Antibody Fv variants against a Sphingomonadaceae sigma-70 region 2 domain protein

The target is an RNA polymerase sigma-70 region 2 domain-containing protein from Sphingomonadaceae.

Target sequence: MPAQSAQSALPPLPHLPQRLEVTARRFAAMPREDAESAIDLQVAVAIREWRVSDATFWQRVKFRSRMIRTATSHRSSTARKE

Starting Fv, numbered sequentially along each chain: VH: QVQLVESGGGVVQPGGSLRLSCAASGFIFSDYNMHWVRQVPGKGLEWVAIILLFLDYKYYADSVQGRFTISRDNSKKTLFLRMNSLRAEDTAVYYCAKMDLDLDALDYWGQGTLVTVSS VL: DIQMTQSPSTLSASVGDRVTITCRASQGISDYLAWYQQKPGKAPKLLIYKASNLLSGVPSRFSGSGSGTEFTLTITSLQPEDFATYYCQQFYRGFTFGQGTKVEIK

Predicted structure:
Amino acid sequence: MPAQSAQSALPPLPHLPQRLEVTARRFAAMPREDAESAIDLQVAVAIREWRVSDATFWQRVKFRSRMIRTATSHRSSTARKE
Amino acid sequence: QVQLVESGGGVVQPGGSLRLSCAASGFIFSDYNMHWVRQVPGKGLEWVAIILLFLDYKYYADSVQGRFTISRDNSKKTLFLRMNSLRAEDTAVYYCAKMDLDLDALDYWGQGTLVTVSS
Amino acid sequence: DIQMTQSPSTLSASVGDRVTITCRASQGISDYLAWYQQKPGKAPKLLIYKASNLLSGVPSRFSGSGSGTEFTLTITSLQPEDFATYYCQQFYRGFTFGQGTKVEIK
């Protein structure tokens, strides 16, 4: 099953990016500056320790959380068109 | 499909330099960590270097640190390895490989290019 | 640096045999381990990721187990196409390969 973003999950893989999506949604619910500072610290620690899989995971969390915020903002704008 | 094709191998004298290229297709190149791995003919695999998908962070094996430089051009979907101060022990087949983000493994490899360091 | 030690270095076996290859890490690596198969003149091919997960398209006679420091690759009912060299690689801290295990025809 191919891995998909949580919003487009469909065809099949032995794993889903569920851990990524859950984590990204948690950080998207925080103020952006606080969330991204915490994520950047995790990336920096992982880089220093040669834990490349962890560094990549956290960087993907950062980018996915930004996408989630943008989608939430568009939903709010659409709701105001009355 | 995913395809990786190395080039730039050849014969070079000790102390010389060489640049390897790896042309990538079939995936969004900029989204993946990329590796170089080498193998002395008849011997085992040795990890050489990685370049990360973000901020061009780079890591090297101790045996090549300070002599080799990994780089990438995302617009050309090409990975590079610049090898300076080459030694006889650098003689090997050099593979580029794609690291899968979800598997934590090297899921696709090129066919390799041979580098021979001899007089 | 995390060292990966495979055993045995060479293994002689017959078609139909069950073979087990061991990989030991010099420190705990959780399940951040992959197994590769390599045939002469060819690039390595991924078989197992995260210690025990079979990559899609790999025959079910291959299986992986272990976590921490001790890992095994098992081939049940060895087939002619399985004569190859097998490598483990850790991804926990760095990217160290084991030295390889050559599976030869008896």

All structures here are models of the target with the binder, and the binding outcomes are predicted from them, not measured.

The first variant, VH Asp102Ser, is predicted to impair binding. Asp102 in CDR-H3 forms a salt bridge with target Arg60, and with serine there the complex can no longer be modeled reliably. A short, neutral side chain probably offers the arginine too little. The starting design remains the parent.

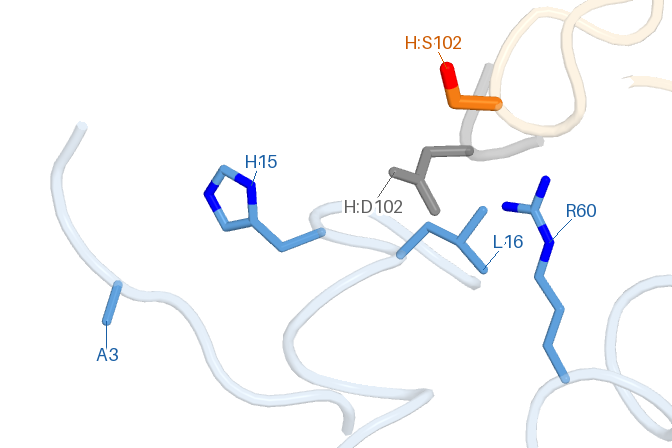
VH Asp102Ser near target His15, Leu16 and Arg60, with the old side chain gray, the new one orange and target residues blue. Throughout, dashed lines are the polar contacts of just the one model drawn; the description keeps to bonds found in a majority of the models.

VH Asn33His is computed to be strongly favorable. Asn33 in CDR-H1 hydrogen bonds to target Thr56. Histidine keeps that bond and also rests against target Val52, so the gain likely comes from a ring that serves a polar and a nonpolar neighbor at once. This variant becomes the parent.

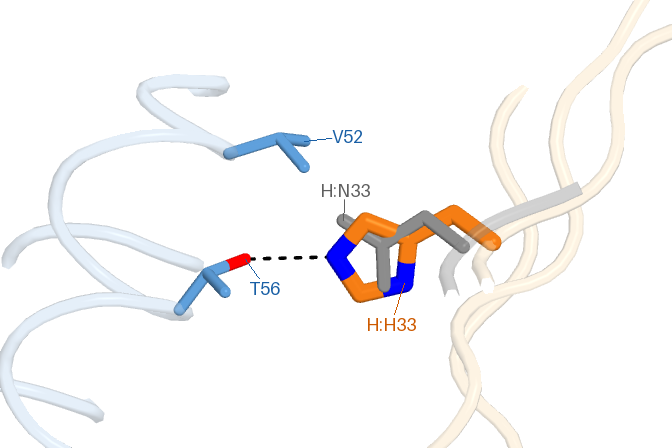
VH Asn33His with target Val52 and Thr56.

VL Arg93Lys leaves predicted binding about the same. In CDR-L3, Arg93 lies against target Glu49, forming a salt bridge and a hydrogen bond to its backbone, but it also sits near the like charge of target Arg51. Lysine only lies against Glu49. The lost attraction and the relieved repulsion may cancel, and the parent stays.

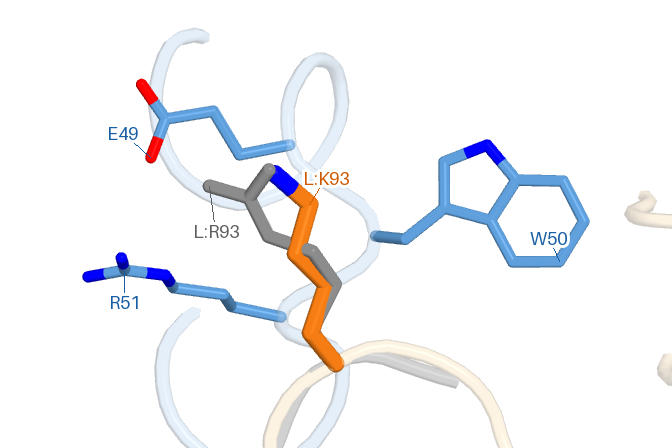
VL Arg93Lys with target Glu49, Trp50 and Arg51.

The pair VH Leu52Ile/Asp104Lys is computed to be unfavorable. Isoleucine at CDR-H2 position 52 meets target Val52 as leucine does. In CDR-H3, lysine touches target Ser53 without the aspartate's hydrogen bond, and VL Tyr92 loses both its hydrogen bond and its packing with target Arg51. Either replacement could be responsible, and neither is kept.

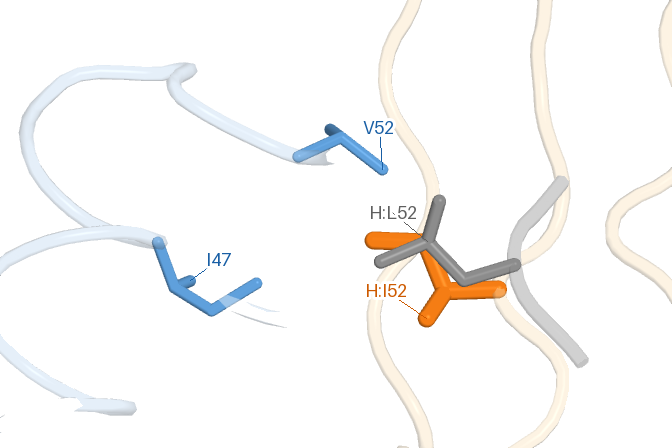
VH Leu52Ile with target Ile47 and Val52.

With VH Met99Leu/Asp104Leu, binding is predicted to be impaired. Met99 in CDR-H3 only grazes target Ser53, and leucine there finds no lasting contact. Leu104 trades the hydrogen bond to Ser53 for packing, while VL Tyr92 again lets go of target Arg51. The parent is unchanged.

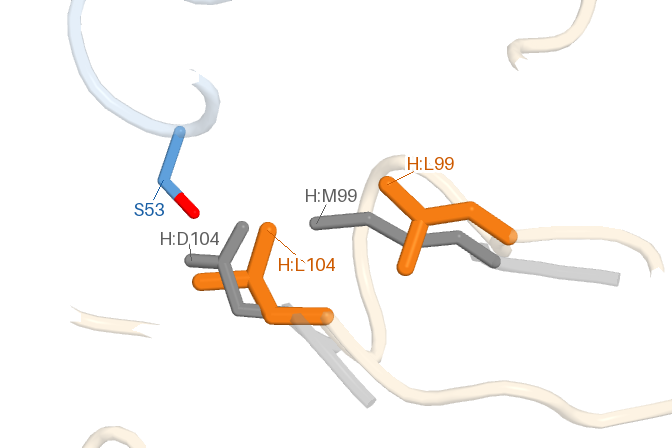
VH Met99Leu/Asp104Leu with target Ser53.

VH Asp104Leu alone makes little difference to predicted binding. Leucine again rests against target Ser53, which now gains a hydrogen bond from the backbone of VL Phe91, possibly making up for the aspartate. VL Tyr92 loses its hydrogen bond to target Arg51 but keeps its packing. The previous penalty therefore seems to require Met99Leu, alone or in combination. Asp104 stays in the parent.

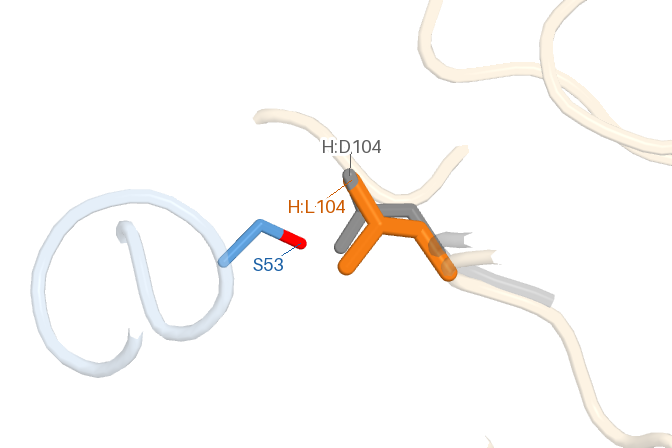
VH Asp104Leu with target Ser53.

Combining VH Asp102Glu/VL Tyr92Asn is predicted to impair binding severely. Glutamate preserves the aspartate's salt bridge to target Arg60 and its contact with target Pro17. Asparagine still hydrogen bonds to target Arg51 but lacks the tyrosine's packing, and a new contact between VH Met99 and target Val52 does not compensate. Losing an aromatic ring beside an arginine is a plausible cost, though the longer acid could also contribute. Both are discarded.

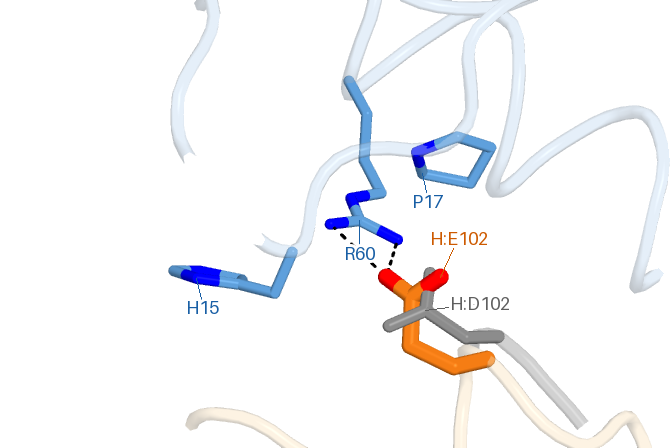
VH Asp102Glu with target His15, Pro17 and Arg60.

VH Phe54Trp/VL Tyr32Leu is computed to be roughly neutral. Tryptophan in CDR-H2 covers the same target residues as phenylalanine: Ala55, Thr56 and Gln59. In CDR-L1, Tyr32 lies against target Ser53 and hydrogen bonds to target Asp54, whereas leucine just brushes Ser53. Either both replacements are tolerated or their effects offset each other. Neither is carried forward.

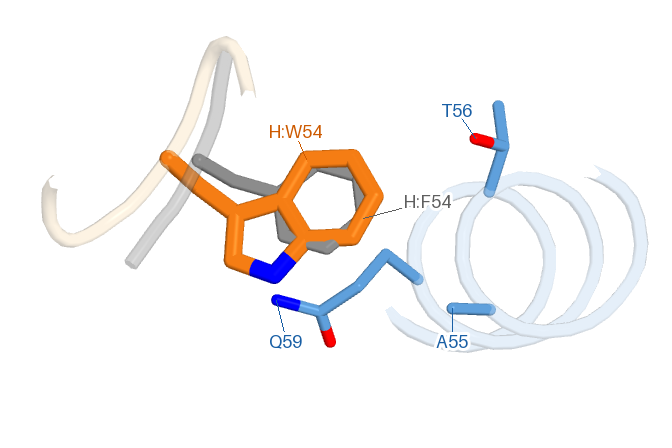
VH Phe54Trp with target Ala55, Thr56 and Gln59.

For VL Gly94Ala, the prediction is essentially no change. This CDR-L3 position makes a backbone-to-backbone hydrogen bond with target Trp50. Alanine keeps it and adds contact with the tryptophan, so a methyl group fits but appears to contribute little. The parent retains glycine.

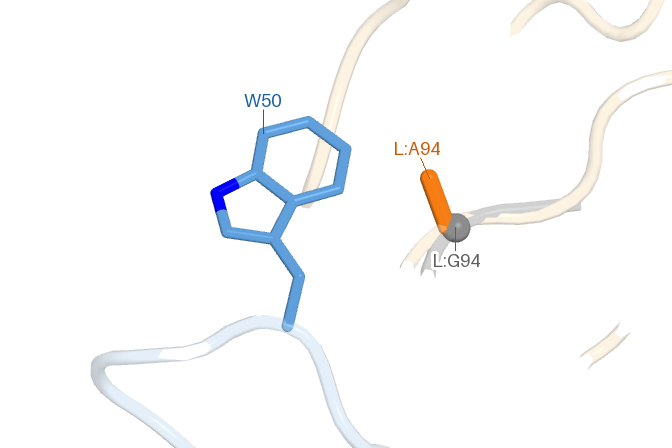
VL Gly94Ala with target Trp50.

VH Tyr57Lys/VL Arg93Lys is predicted to improve binding. Lys57 in CDR-H2 contacts target Ile47 as the tyrosine does, presumably through its hydrocarbon stem, and nearby VH Leu55 now reaches Ile47 too. Lys93 again gives up the polar bonds to target Glu49 and the proximity to target Arg51, and VL Tyr92 loses its hydrogen bond to Arg51. Since Arg93Lys alone is neutral in the same parent, the gain points to Tyr57Lys or the pairing, perhaps through better packing around Ile47. Both enter the new parent.

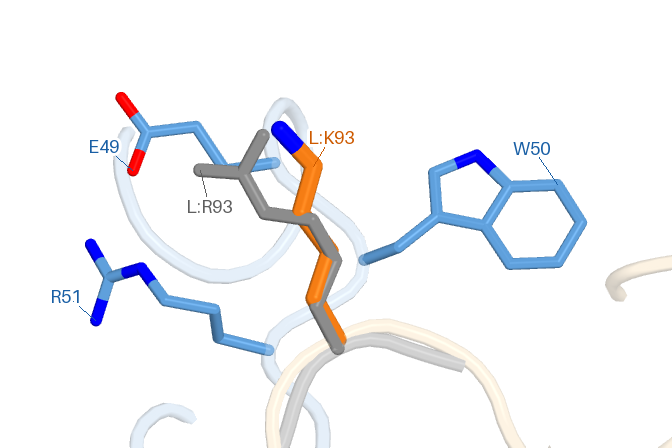
VL Arg93Lys with target Glu49, Trp50 and Arg51.

The double replacement VH Ile50Glu/Tyr59Met is computed to be highly unfavorable. In CDR-H2, glutamate presses against target Val52, which Ile50 only skims, putting a charge beside a nonpolar side chain. Methionine keeps Tyr59's contacts with target Trp50 and Val52 but cannot make its hydrogen bond to the backbone of target Ile47. Either could be costly.

Other contacts shift as well. VH Leu52 replaces VH Leu55 against Ile47, and VL Tyr32 loses its bond to target Asp54. VL Tyr92 regains its hydrogen bond to target Arg51 and VL Lys93 forms a salt bridge with target Glu49, but these do not rescue the variant, and the parent stays.

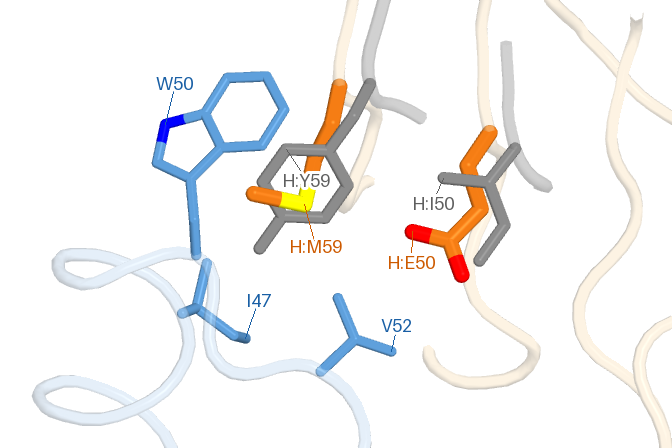
VH Ile50Glu/Tyr59Met with target Ile47, Trp50 and Val52.

VH Asp56Gly/Asp104Val is predicted to impair binding. Neither residue at CDR-H2 position 56 has a stable target contact. Valine at 104 loses the hydrogen bond to target Ser53 and hardly reaches it, although the VL Phe91 backbone bonds to the serine again. VH Leu55 also leaves target Ile47. Glycine may loosen CDR-H2, or valine may fit less well than leucine, and this variant cannot separate the two. It is dropped.

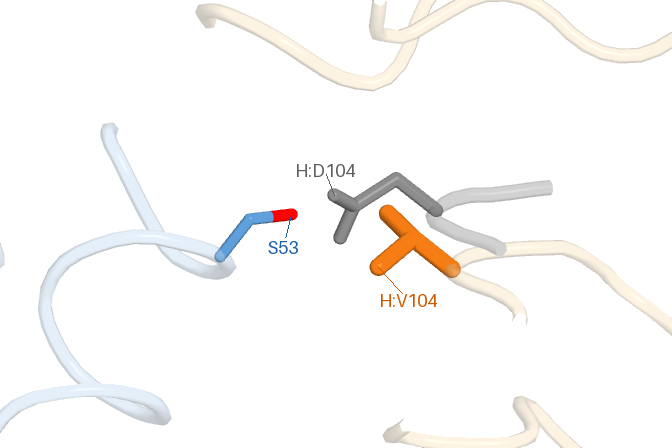
VH Asp104Val with target Ser53.

With VH His33Ile/Leu52Met, the computed effect is very unfavorable. In the parent, His33 hydrogen bonds to target Thr56 and Leu52 sits against target Val52, but the variant has no dependable modeled arrangement. Isoleucine cannot supply that hydrogen bond, which makes it a suspect without clearing the methionine. The parent is retained.

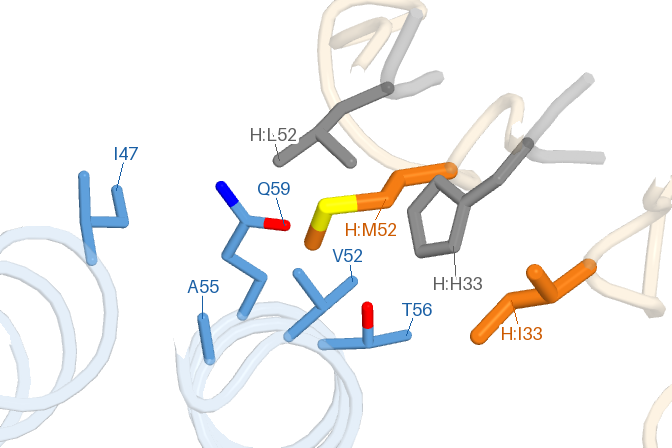
VH His33Ile/Leu52Met with target Ile47, Val52, Ala55, Thr56 and Gln59.

VL Lys93Thr has no appreciable effect on predicted binding. Lysine's contact with target Glu49 gives way to faint touches on Glu49, Trp50 and Arg51, while VL Tyr92 recovers its hydrogen bond to Arg51. A positive charge seems dispensable at position 93. Lysine stays.

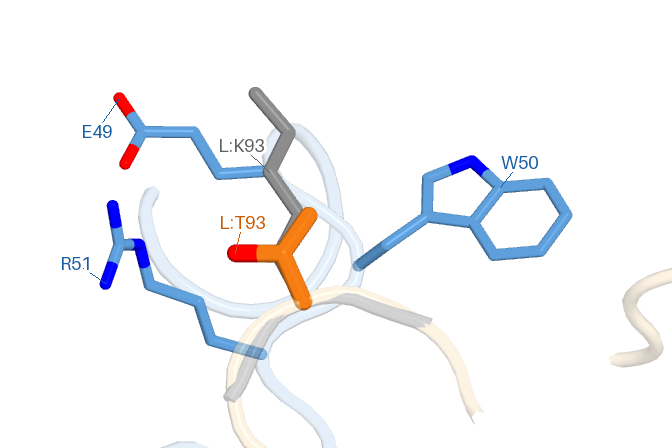
VL Lys93Thr with target Glu49, Trp50 and Arg51.

VH Leu53Tyr/VL Gly94Ala is computed to be favorable. Leu53 in CDR-H2 has no consistent target contact, while tyrosine lightly touches target Thr56, Gln59 and Arg60. Ala94 again keeps the backbone bond to target Trp50 and adds packing, and VL Lys93 slips away from target Glu49. The neutral result for Gly94Ala in an earlier parent hints that the tyrosine matters, but such light contacts do not fully explain the gain. The pair is carried forward as the parent.

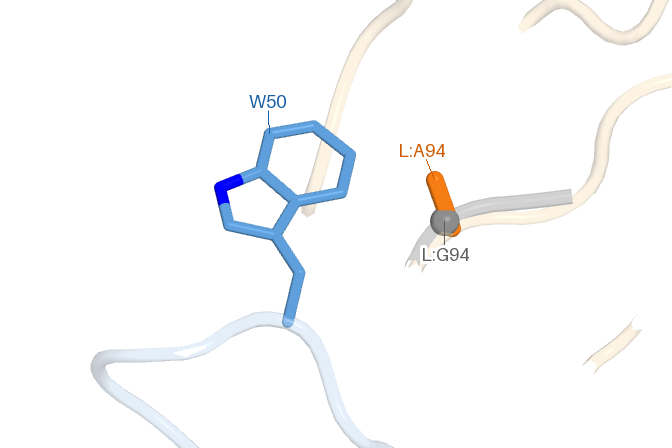
VL Gly94Ala with target Trp50.

VH Asp102Tyr leaves predicted binding about level. The salt bridge to target Arg60 disappears, but tyrosine hydrogen bonds to that arginine and lies against it and target Leu16 and Pro17. Broader contact apparently substitutes for the charge, an option serine lacks. The parent keeps Asp102.

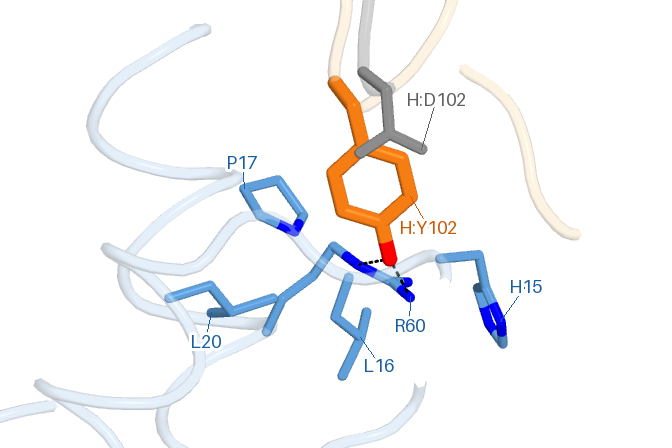
VH Asp102Tyr with target His15, Leu16, Pro17, Leu20 and Arg60.

VH His33Arg is predicted to impair binding sharply. Histidine contacts target Val52 and hydrogen bonds to target Thr56, whereas arginine yields no trustworthy model of the complex. Arginine can donate hydrogen bonds, but it is probably too long or too strongly charged for a site that accepts asparagine and histidine. The replacement is not kept.

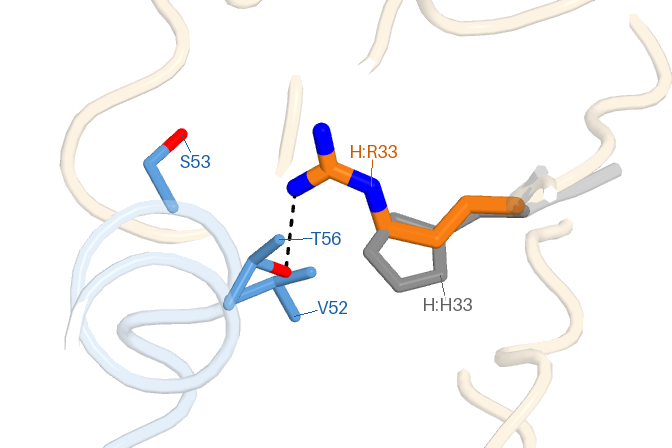
VH His33Arg with target Val52, Ser53 and Thr56.

The best design overall carries VH Asn33His/Leu53Tyr/Tyr57Lys and VL Arg93Lys/Gly94Ala. Its interface is modeled with confidence, and it is predicted to bind far better than the starting Fv.

Final sequence: VH: QVQLVESGGGVVQPGGSLRLSCAASGFIFSDYHMHWVRQVPGKGLEWVAIILYFLDKKYYADSVQGRFTISRDNSKKTLFLRMNSLRAEDTAVYYCAKMDLDLDALDYWGQGTLVTVSS VL: DIQMTQSPSTLSASVGDRVTITCRASQGISDYLAWYQQKPGKAPKLLIYKASNLLSGVPSRFSGSGSGTEFTLTITSLQPEDFATYYCQQFYKAFTFGQGTKVEIK

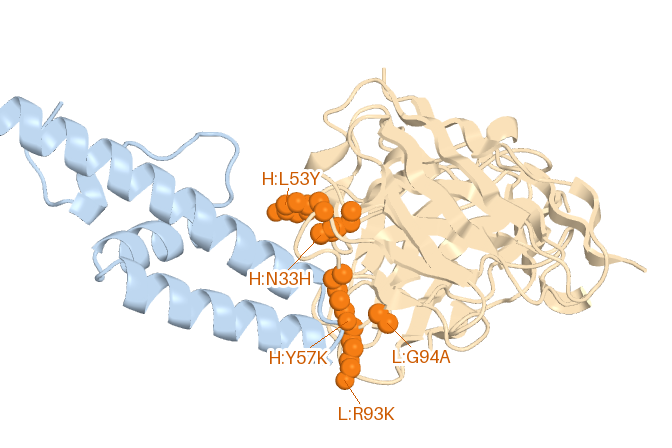
The final complex, with the target pale blue, the binder pale orange and side chains that differ from the start as orange spheres.

Against this target, the predictions favor nonpolar cover for its Ile47, Trp50 and Val52, together with well-placed hydrogen bonds. The clearest preference is for a compact polar ring at VH 33, where histidine engages both target Val52 and Thr56. Around it, VH Trp47, Leu52, Leu55 and Tyr59, the stem of VH Lys57, and VL Phe95 supply the packing. VH Tyr59 and a small residue at VL 94 also bond to the target backbone.

On the target's helical stretch from Ser53 to Arg60, the models favor aromatic residues at VH 53 and 54, with VH Leu101 against Thr56 and Arg60. VH 102 needs to engage Arg60, through either aspartate's charge or tyrosine's ring and hydroxyl. VH 104 accepts aspartate or leucine beside Ser53, and VL 93 tolerates arginine, lysine or threonine.

The predictions argue against arginine at VH 33 and serine at VH 102. On weaker evidence from paired replacements, they also discourage isoleucine at VH 33, an acid at VH 50, replacing VH Met99 with leucine, and giving up the tyrosines at VH 59 and VL 92.